# Editing an antibody Fv against an ATP synthase delta/epsilon domain protein

The target is a protein containing the N-terminal domain of the ATP synthase F1 delta/epsilon subunit, from an unclassified Candidatus Margulisiibacteriota bacterium. Its site consists mainly of strands and an adjoining loop.

Target sequence: MSQKLQCKIWSLKEKLFEGEIDSITYPNIDLGPTTILKDHIATVGLIKKGKLKYQANDELQSLEVSKGIIHVEKNQVVVLLMPS

Starting Fv: VH: DVQLQESGPSLVKPSQTLSLTCSVTGDSVTSGSWSWIRKFPGNRLEYMGYVTRSGRTYYNPSLKSRISITRDTSKNQYYLDLNSVTTEDTATYYCANNNGAYWGQGTLVTVSA VL: DIVLTQSPATLSVTPGNSVSLSCRASQSMNSNRHWYQQKSHESPRLLIKYITTRVSGIPSRFSGSGSGTDFTLSINSVETEDFGMYFCQQSRFDRKTFGGGTKLEIK

Structure prediction before any mutation:
């Protein structure tokens, strides 16, 4: 099987997460809650105020976010979060 | 369906390593993420750390130099090793899955000369 | 470092009355805030997850609320089986912490 979905979440102050995830749901500026699963096509999304949720290590993590970007490609997810 | 059971010594001397075993039934140790938590006299809980499905570990920073969490897939067990114990490590030790849905019954470990 | 401060340390209540237990977090960034109950000689039991979500099998008299840095466990019409310790938890993937606990005891 190909690689599992890998995720990095950064803020300006620190790395908030790095590791394998099952899924991530972000508040897309145009589409609302948008979910990324394994083998998703390449995409770039803009993150609006809301909740960023990701399933990792048998636990759903839920972060309150104000804005940012998400980049998905070849099972790699990178999220950069900006302050409000 | 998932059950966890702690085992190990009830008495450990200062400066020794505290070693505990958690036996897992109803799930594979490689299919879940597994935690150690302890409760001190005076009812304070401390999260010690966990091991992920892939074998990565996350430790409480206050314990990072002394703690090791490992697994044995053939026995379907995971382990706590806490080095260089003092009387302040006296506590009831629990194994649990990472999301807190399943807990072992707890085992009291006393550190005393 | 995320510190959880629970108050009060001890809460004495007559069965039938309602109570609220408070937990204040040093940061408000995540919603992974949970409540556990631990009765004498038992393991902790998860009651409320993600501030407001009652775990299956937990009686409806338990409810959770909160925003920002403050979150609350409410017990409507306390029953004798409810006495024991209550802990709040924040559950970040790499740094998980418990509050100091509130002892709920009979008045």
């Amino acid at each position: 099987m190909s690689q599992k979905l890998q995720c990095k979440i950064w803020s300006l102050k620190e790395k908030l997460f790095e590791g394998e995830i099952d899924s991530i749901t972000y508040p897309n500026i145009d589409l609302g809650p948008t979910t990324i699963l394994k083998d998703h096509i390449a995409t770039v999304g803009l993150i609006k105020k809301g909740k960023l949720k990701y399933q990792a290590n048998d636990e759903l993590q839920s972060l309150e976010v104000s804005k940012g970007i998400i980049h998905v490609e070849k099972n790699q997810v990178v999220v950069l979060l900006m302050p409000s | 369906d998932v059950q966890l059971q702690e085992s190990g010594p009830s008495l450990v001397k200062p400066s020794q390593t505290l070693s505990l075993t958690c036996s897992v039934t109803g799930d594979s140790v490689t299919s879940g993420s597994w935690s150690w938590i302890r409760k001190f006299p005076g009812n304070r809980l401390e999260y010690m750390g966990y091991v992920t499905r892939s074998g990565r570990t996350y430790y409480n920073p206050s314990l990072k130099s002394r703690i090791s969490i490992t697994r044995d897939t053939s026995k379907n067990q995971y382990y706590l090793d806490l080095n260089s114990v003092t009387t302040e490590d006296t506590a009831t030790y629990y194994c649990a899955n990472n999301n807190g849905a399943y807990w072992g019954q707890g085992t009291l470990v006393t550190v005393s000369a | 470092d995320i510190v959880l401060t629970q108050s009060p340390a001890t809460l004495s209540v007559t069965p039938g009355n309602s109570v609220s237990l408070s937990c204040r977090a040093s940061q408000s960034m995540n919603s992974n805030r949970h409540w556990y109950q631990q009765k004498s000689h038992e393991s902790p039991r998860l009651l409320i997850k993600y501030i407001t979500t009652r775990v299956s099998g937990i009686p409806s008299r338990f409810s959770g609320s909160g925003s920002g840095t403050d979150f609350t466990l409410s017990i409507n019409s306390v029953e004798t089986e409810d006495f024991g310790m209550y802990f709040c938890q924040q559950s970040r993937f790499d740094r998980k912490t418990f509050g100091g606990g509130t002892k709920l005891e009979i008045k």

The site includes strand residues D22, K51, K53, Q55 and E59 through E64, plus loop residues N57 and D58. Binder residues carry the prefix VH or VL, and unprefixed residues belong to the target. Numbering is sequential along each chain rather than following an antibody scheme.

Every structure and outcome here was computed, and none was measured. Each candidate was made from, and compared with, the incumbent, the best design up to that point.

## VH Y50W + VL S91M + VL F93L

Computed binding went down sharply, and the complex could not be modelled reliably. Originally, VH Y50 hydrogen-bonded to N57, VL S91 hydrogen-bonded to E59 and Q61, and VL F93 lay against F17 and Q61. Removing hydroxyls beside polar partners may have contributed. The starting design remained the incumbent.

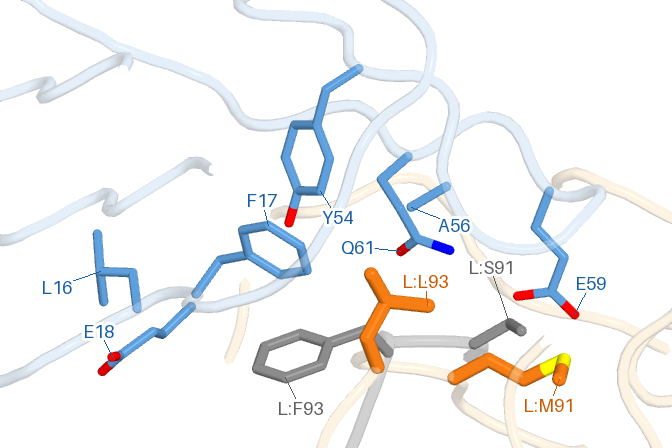
VL F93L and VL S91M near F17, E59 and Q61, with old side chains gray, new ones orange and target residues blue. Only one of the repeated predictions is pictured each time, with dashes for its possible hydrogen bonds; the text counts only contacts that most of the models share.

## VH Y50S + VL S31F + VL S91Y

These edits were strongly disfavored by the calculation, which found no dependable pose. Serine would shorten the reach of VH Y50 toward N57. Meanwhile, rings replaced VL S31, whose backbone paired with S62, and VL S91, beside E59 and Q61. Such close approaches may leave little room for bulk.

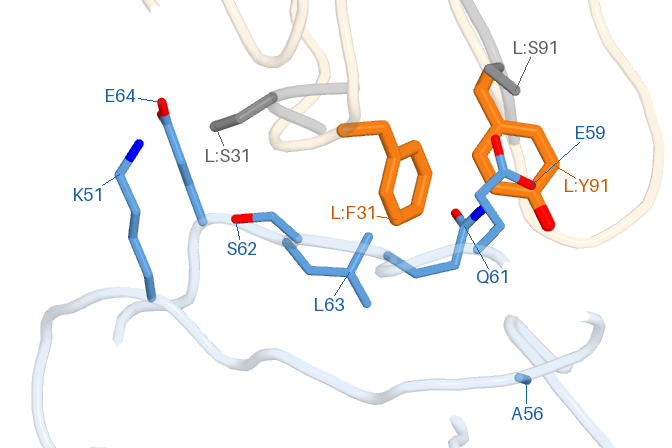
VL S91Y and VL S31F near E59, Q61 and S62, with the candidate laid onto the incumbent's pose.

## VL S28R + VL F93M

This pair was computed to be unfavorable. Neither residue at VL 28, in CDR-L1, held a lasting target contact. In CDR-L3, VL M93 still lay against F17 and Q61 and also reached A56, but the backbone hydrogen bond to Q61 disappeared. The added packing may not have repaid that loss.

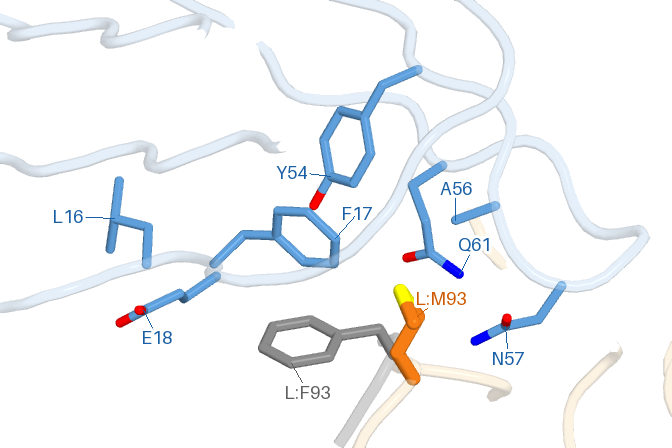
VL F93M near F17, A56 and Q61.

## VH S33D + VL N30D

Computed binding fell steeply, leaving no trustworthy pose. VH S33 had rested against N57 and D58, with a backbone hydrogen bond to D58, while VL N30 only grazed S62 and L63. An aspartate beside D58 would plausibly be repelled, although the edits were not tested separately.

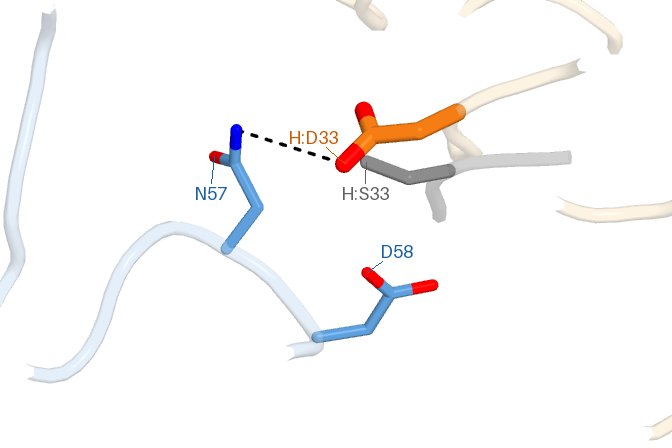
VH S33D beside N57 and D58.

## VH N99K + VL K96N

The calculation heavily disfavored this candidate and could not place it with confidence. VH N99, in CDR-H3, had hydrogen-bonded to the D58 backbone, and VL K96 had formed a salt bridge with E59. Net charge was preserved, but a lysine elsewhere need not replace one positioned against its partner.

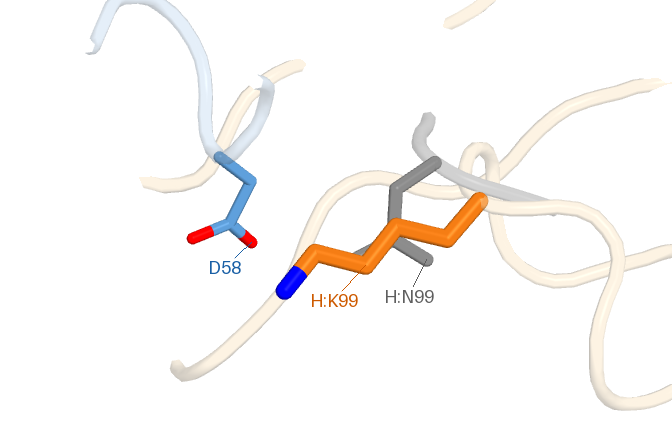
VH N99K beside D58.

## VH S33H + VL F93L

Computed binding dropped greatly, with no reliable structure to inspect. Histidine may have crowded the N57–D58 loop where VH S33 had fitted, while leucine removed the VL ring that lay on F17 and Q61. The starting design was still the incumbent.

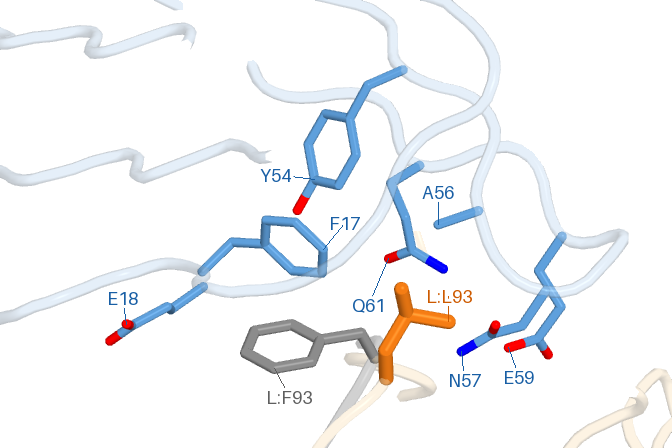
VL F93L near F17 and Q61.

## VL T52D + VL T53E

Computed binding went up, and this candidate became the incumbent. Neither CDR-L2 threonine had made steady target contact. Now VL D52 formed a salt bridge with K51, and VL E53 bridged to K51 and K53, suggesting that acids suit this basic patch.

The pose also shifted. VH Y50 exchanged its hydrogen bond to the N57 side chain for one to the backbone. VH T52 and VH R53 gained contact with D58, while VH S33 lost its bond to D58 and its packing against N57.

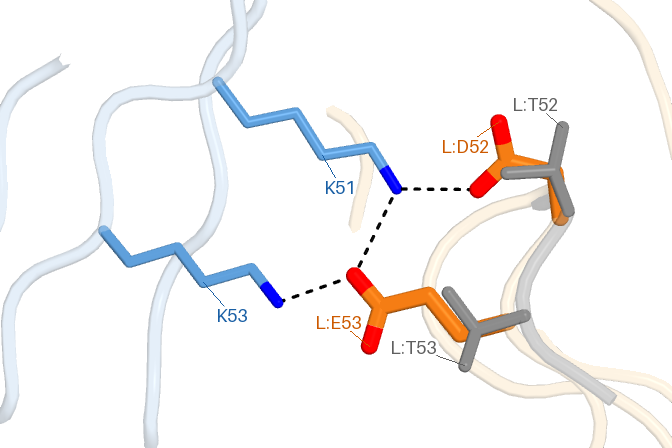
VL T53E and VL T52D near K51 and K53, with the old binder laid onto the new pose.

## VH S33A + VH Y58F + VL R92K

The calculation favored this set, and all its edits were carried forward. VH A33 rested on D58 as serine had. VH F58 kept the ring's contact with N57 but gave up the hydrogen bond, so that hydroxyl appeared dispensable. VL 92 still only brushed Q61. Nearby, VL S91 regained a backbone hydrogen bond to Q61, a possible source of the gain.

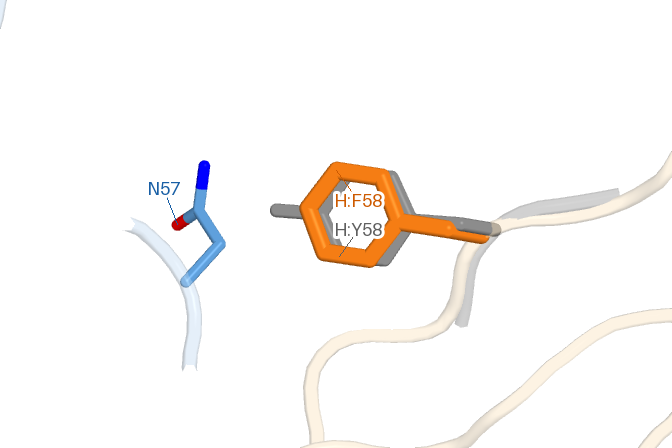
VH Y58F beside N57.

## VH Y50G + VL S91G + VL K92E

These changes were computed to be highly unfavorable, and the pose became uncertain. Glycine removed the VH side chain that bonded to the N57 backbone, and may have loosened CDR-L3 where VL S91 bonded to Q61. VL K92E also reversed a charge at the edge of Q61.

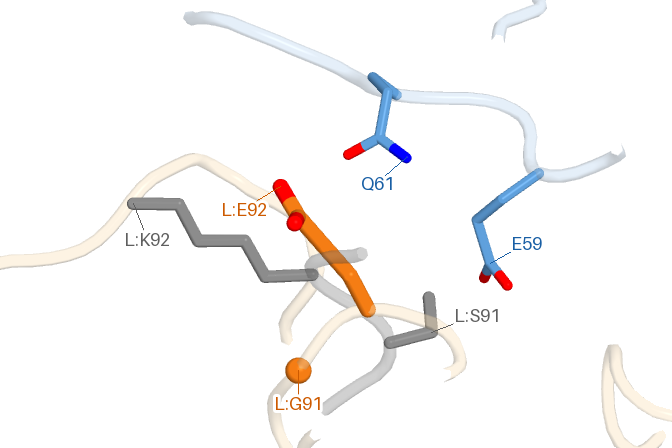
VL S91G and VL K92E near E59 and Q61.

## VL S31N + VL D52Q + VL E53W

Computed binding went far down, and no convincing complex emerged. Neutral glutamine and tryptophan cannot reproduce the salt bridges from VL D52 and VL E53 to the K51–K53 patch. That is a plausible cause, though asparagine might also have disturbed the pairing of VL S31 with S62.

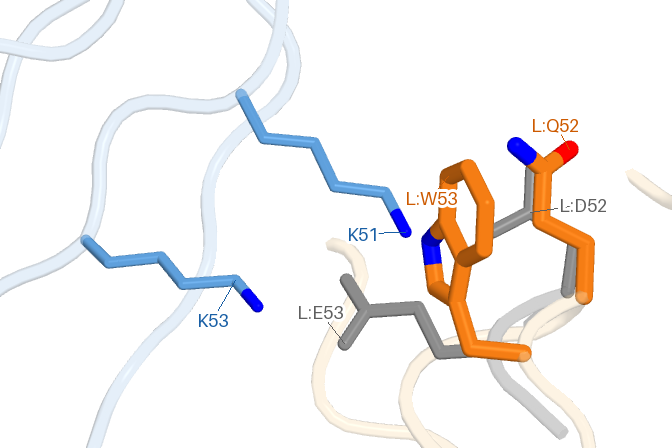
VL E53W and VL D52Q near K51 and K53, with the candidate laid onto the incumbent's pose.

## VL Y50L + VL F93Y

This candidate was disfavored by the calculation. VL Y50 had lain across L60 and S62 and hydrogen-bonded to K51 and the L60 backbone, whereas leucine merely skimmed L60 and S62. VL Y93 traded packing on Q61 for contact with F17 and a backbone bond to Q61, and VH contacts around N57 and D58 rearranged. The loss at VL 50 probably outweighed any gains.

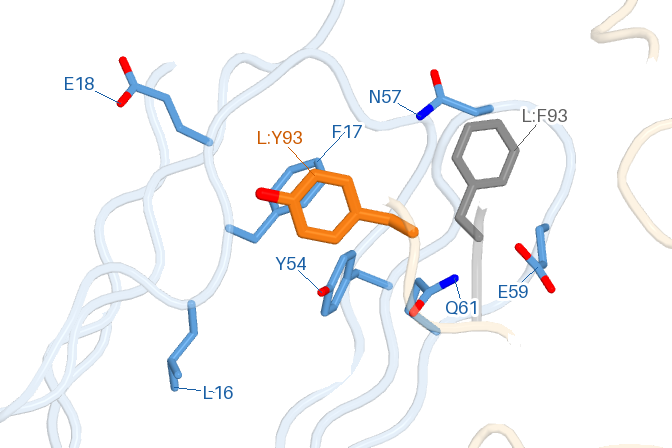
VL F93Y near F17 and Q61.

## VL R33L + VL K92R + VL D94G

Computed binding rose, making this the incumbent. The edited positions did not explain the gain directly: VL 33 and VL 94 had no steady target contact before or after, and the restored VL R92 just grazed Q61.

The loops may instead have settled differently. VL S31 gained hydrogen bonds to the S62 side chain and backbone, plus contact with E64. VL N30 and VL N32 lost bonds to Q61 and the L60 backbone, respectively.

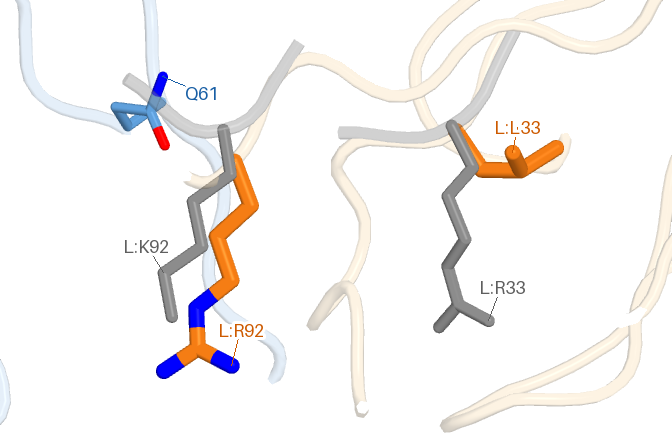
VL K92R and VL R33L, with Q61 drawn.

## VL S31T + VL F93G

The pair was computed to be favorable and was carried forward. VL T31 kept serine's hydrogen bonds to S62 and its contact with E64, adding backbone pairing and packing with S62. Threonine retains a hydroxyl, and its branched side chain suits an extended backbone.

VL F93 had by then lost steady target contact. Glycine there made a backbone hydrogen bond to Q61, although VL N32 lost its bond to that residue. Either edit could have driven the gain.

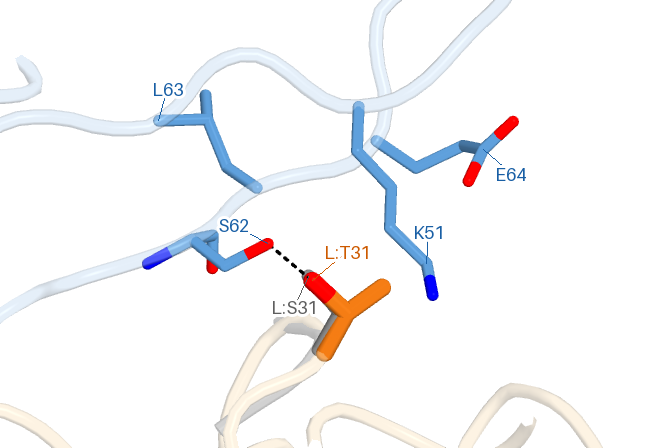
VL S31T near S62 and E64.

## VL N30Y + VL T31A + VL I51V

Computed binding declined. VL Y30 kept contact with L63 and reached L16, while VL 51 made no lasting contact. VL A31 preserved backbone pairing with S62 but lost threonine's other hydrogen bonds there and its contact with E64. VL Y50 also slipped off K53. The result was consistent with a useful hydroxyl at VL 31.

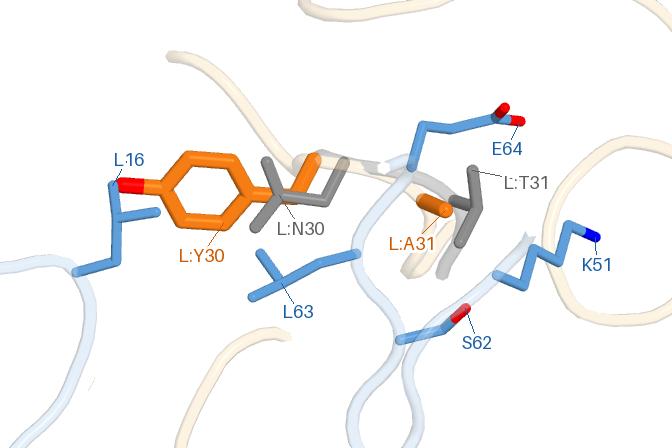
VL T31A and VL N30Y near L16, S62, L63 and E64.

## VH R56Y + VL Y50G + VL K96H

The calculation strongly disfavored this combination and gave no dependable pose. The edits replaced the VH arginine bonded to N57, the VL ring spanning K53, L60 and S62, and the VL lysine paired with E59. Histidine, shorter and mostly neutral, would be a poor substitute in that salt bridge, but the individual costs remained unknown.

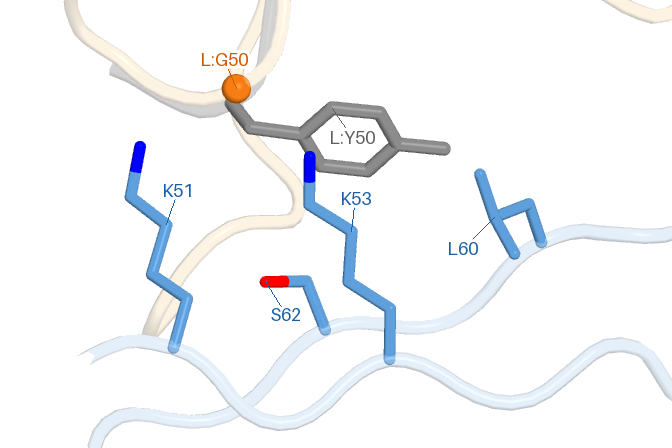
VL Y50G near K51, K53, L60 and S62, with the candidate laid onto the incumbent's pose.

## VL Y50R + VL E53L

Computed binding went down by a wide margin. VL R50 retained only packing with L60, and VL L53 lost the salt bridges to K51 and K53. The pose shifted, rearranging VH contacts with N57 and D58. Adding positive charge while removing an acid probably suited the lysine patch poorly.

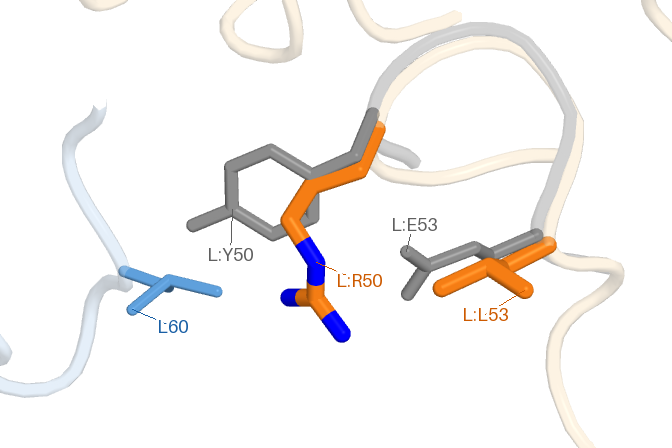
VL Y50R and VL E53L near L60, with the old binder laid onto the new pose.

## VH Y50D + VH R53S + VL S91N

This set was computed to be very unfavorable. VH D50 lost tyrosine's bond to the N57 backbone and placed negative charge near E59. VH S53 hydrogen-bonded to D58 but lacked arginine's salt bridges to D22 and D58, and VH R56 lost its bond to N57. New hydrogen bonds from VL N91 to E59, and from CDR-L1, apparently could not offset the poorer charge match.

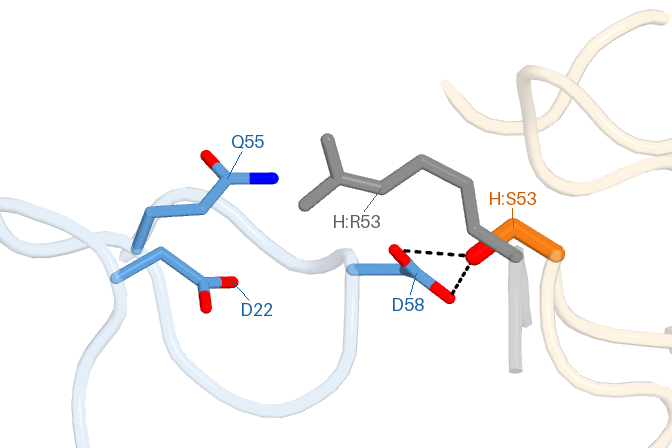
VH R53S near D22 and D58.

## VL N32S + VL E53L + VL G93F

Computed binding fell markedly, and the pose could not be trusted. VL N32 had lain against Q61 and S62 and bonded to the S62 backbone, which the shorter serine might not reach. Leucine removed the acid facing K51 and K53, and phenylalanine displaced the glycine bonded to Q61. The incumbent was retained.

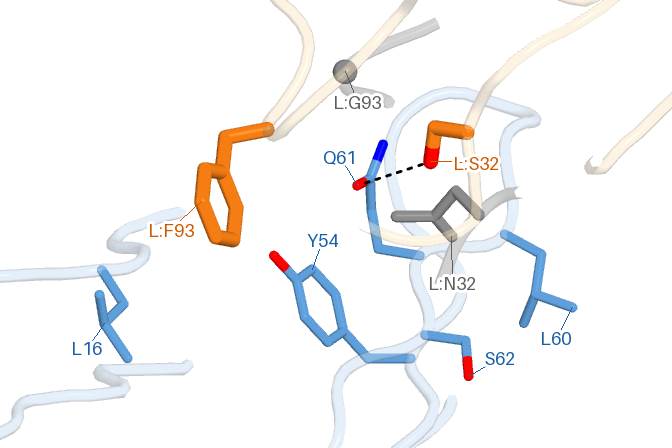
VL G93F and VL N32S near L60, Q61 and S62.

## The final design and what the predictions favor

The best design was the incumbent established by VL S31T + VL F93G. Relative to the start, it carried VH S33A + VH Y58F + VL S31T + VL R33L + VL T52D + VL T53E + VL F93G + VL D94G. Its computed binding was far higher, and its interface was confidently predicted.

Final Fv: VH: DVQLQESGPSLVKPSQTLSLTCSVTGDSVTSGAWSWIRKFPGNRLEYMGYVTRSGRTFYNPSLKSRISITRDTSKNQYYLDLNSVTTEDTATYYCANNNGAYWGQGTLVTVSA VL: DIVLTQSPATLSVTPGNSVSLSCRASQSMNTNLHWYQQKSHESPRLLIKYIDERVSGIPSRFSGSGSGTDFTLSINSVETEDFGMYFCQQSRGGRKTFGGGTKLEIK

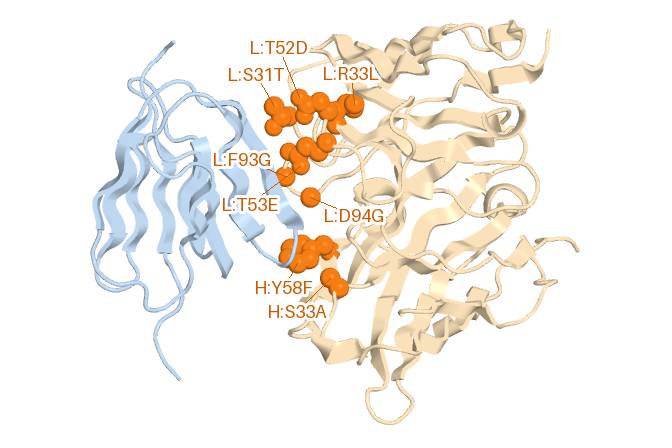
The whole final complex, with the target pale blue, the binder pale orange and side chains that differ from the start as orange spheres.

Because edits came in groups, preferences at single positions remain inferences. The predictions favor local charge matching: acids at VL 52 and VL 53 facing K51 and K53, arginine at VH 53 for D22 and D58, and lysine at VL 96 for E59.

Along the L60–E64 strand, they favor tyrosine at VL 50, a small hydroxyl-bearing residue such as threonine at VL 31, and asparagine at VL 32. Serine at VL 91 and glycine at VL 93 suit backbone bonding to Q61. Around N57 and D58, they favor a small neutral residue at VH 33, tyrosine at VH 50 and an aromatic ring at VH 58.

They argue against acids at VH 33 or VH 50, bulk at VH 33, VL 31 or VL 91, replacing either position-50 tyrosine, and giving up salt bridges.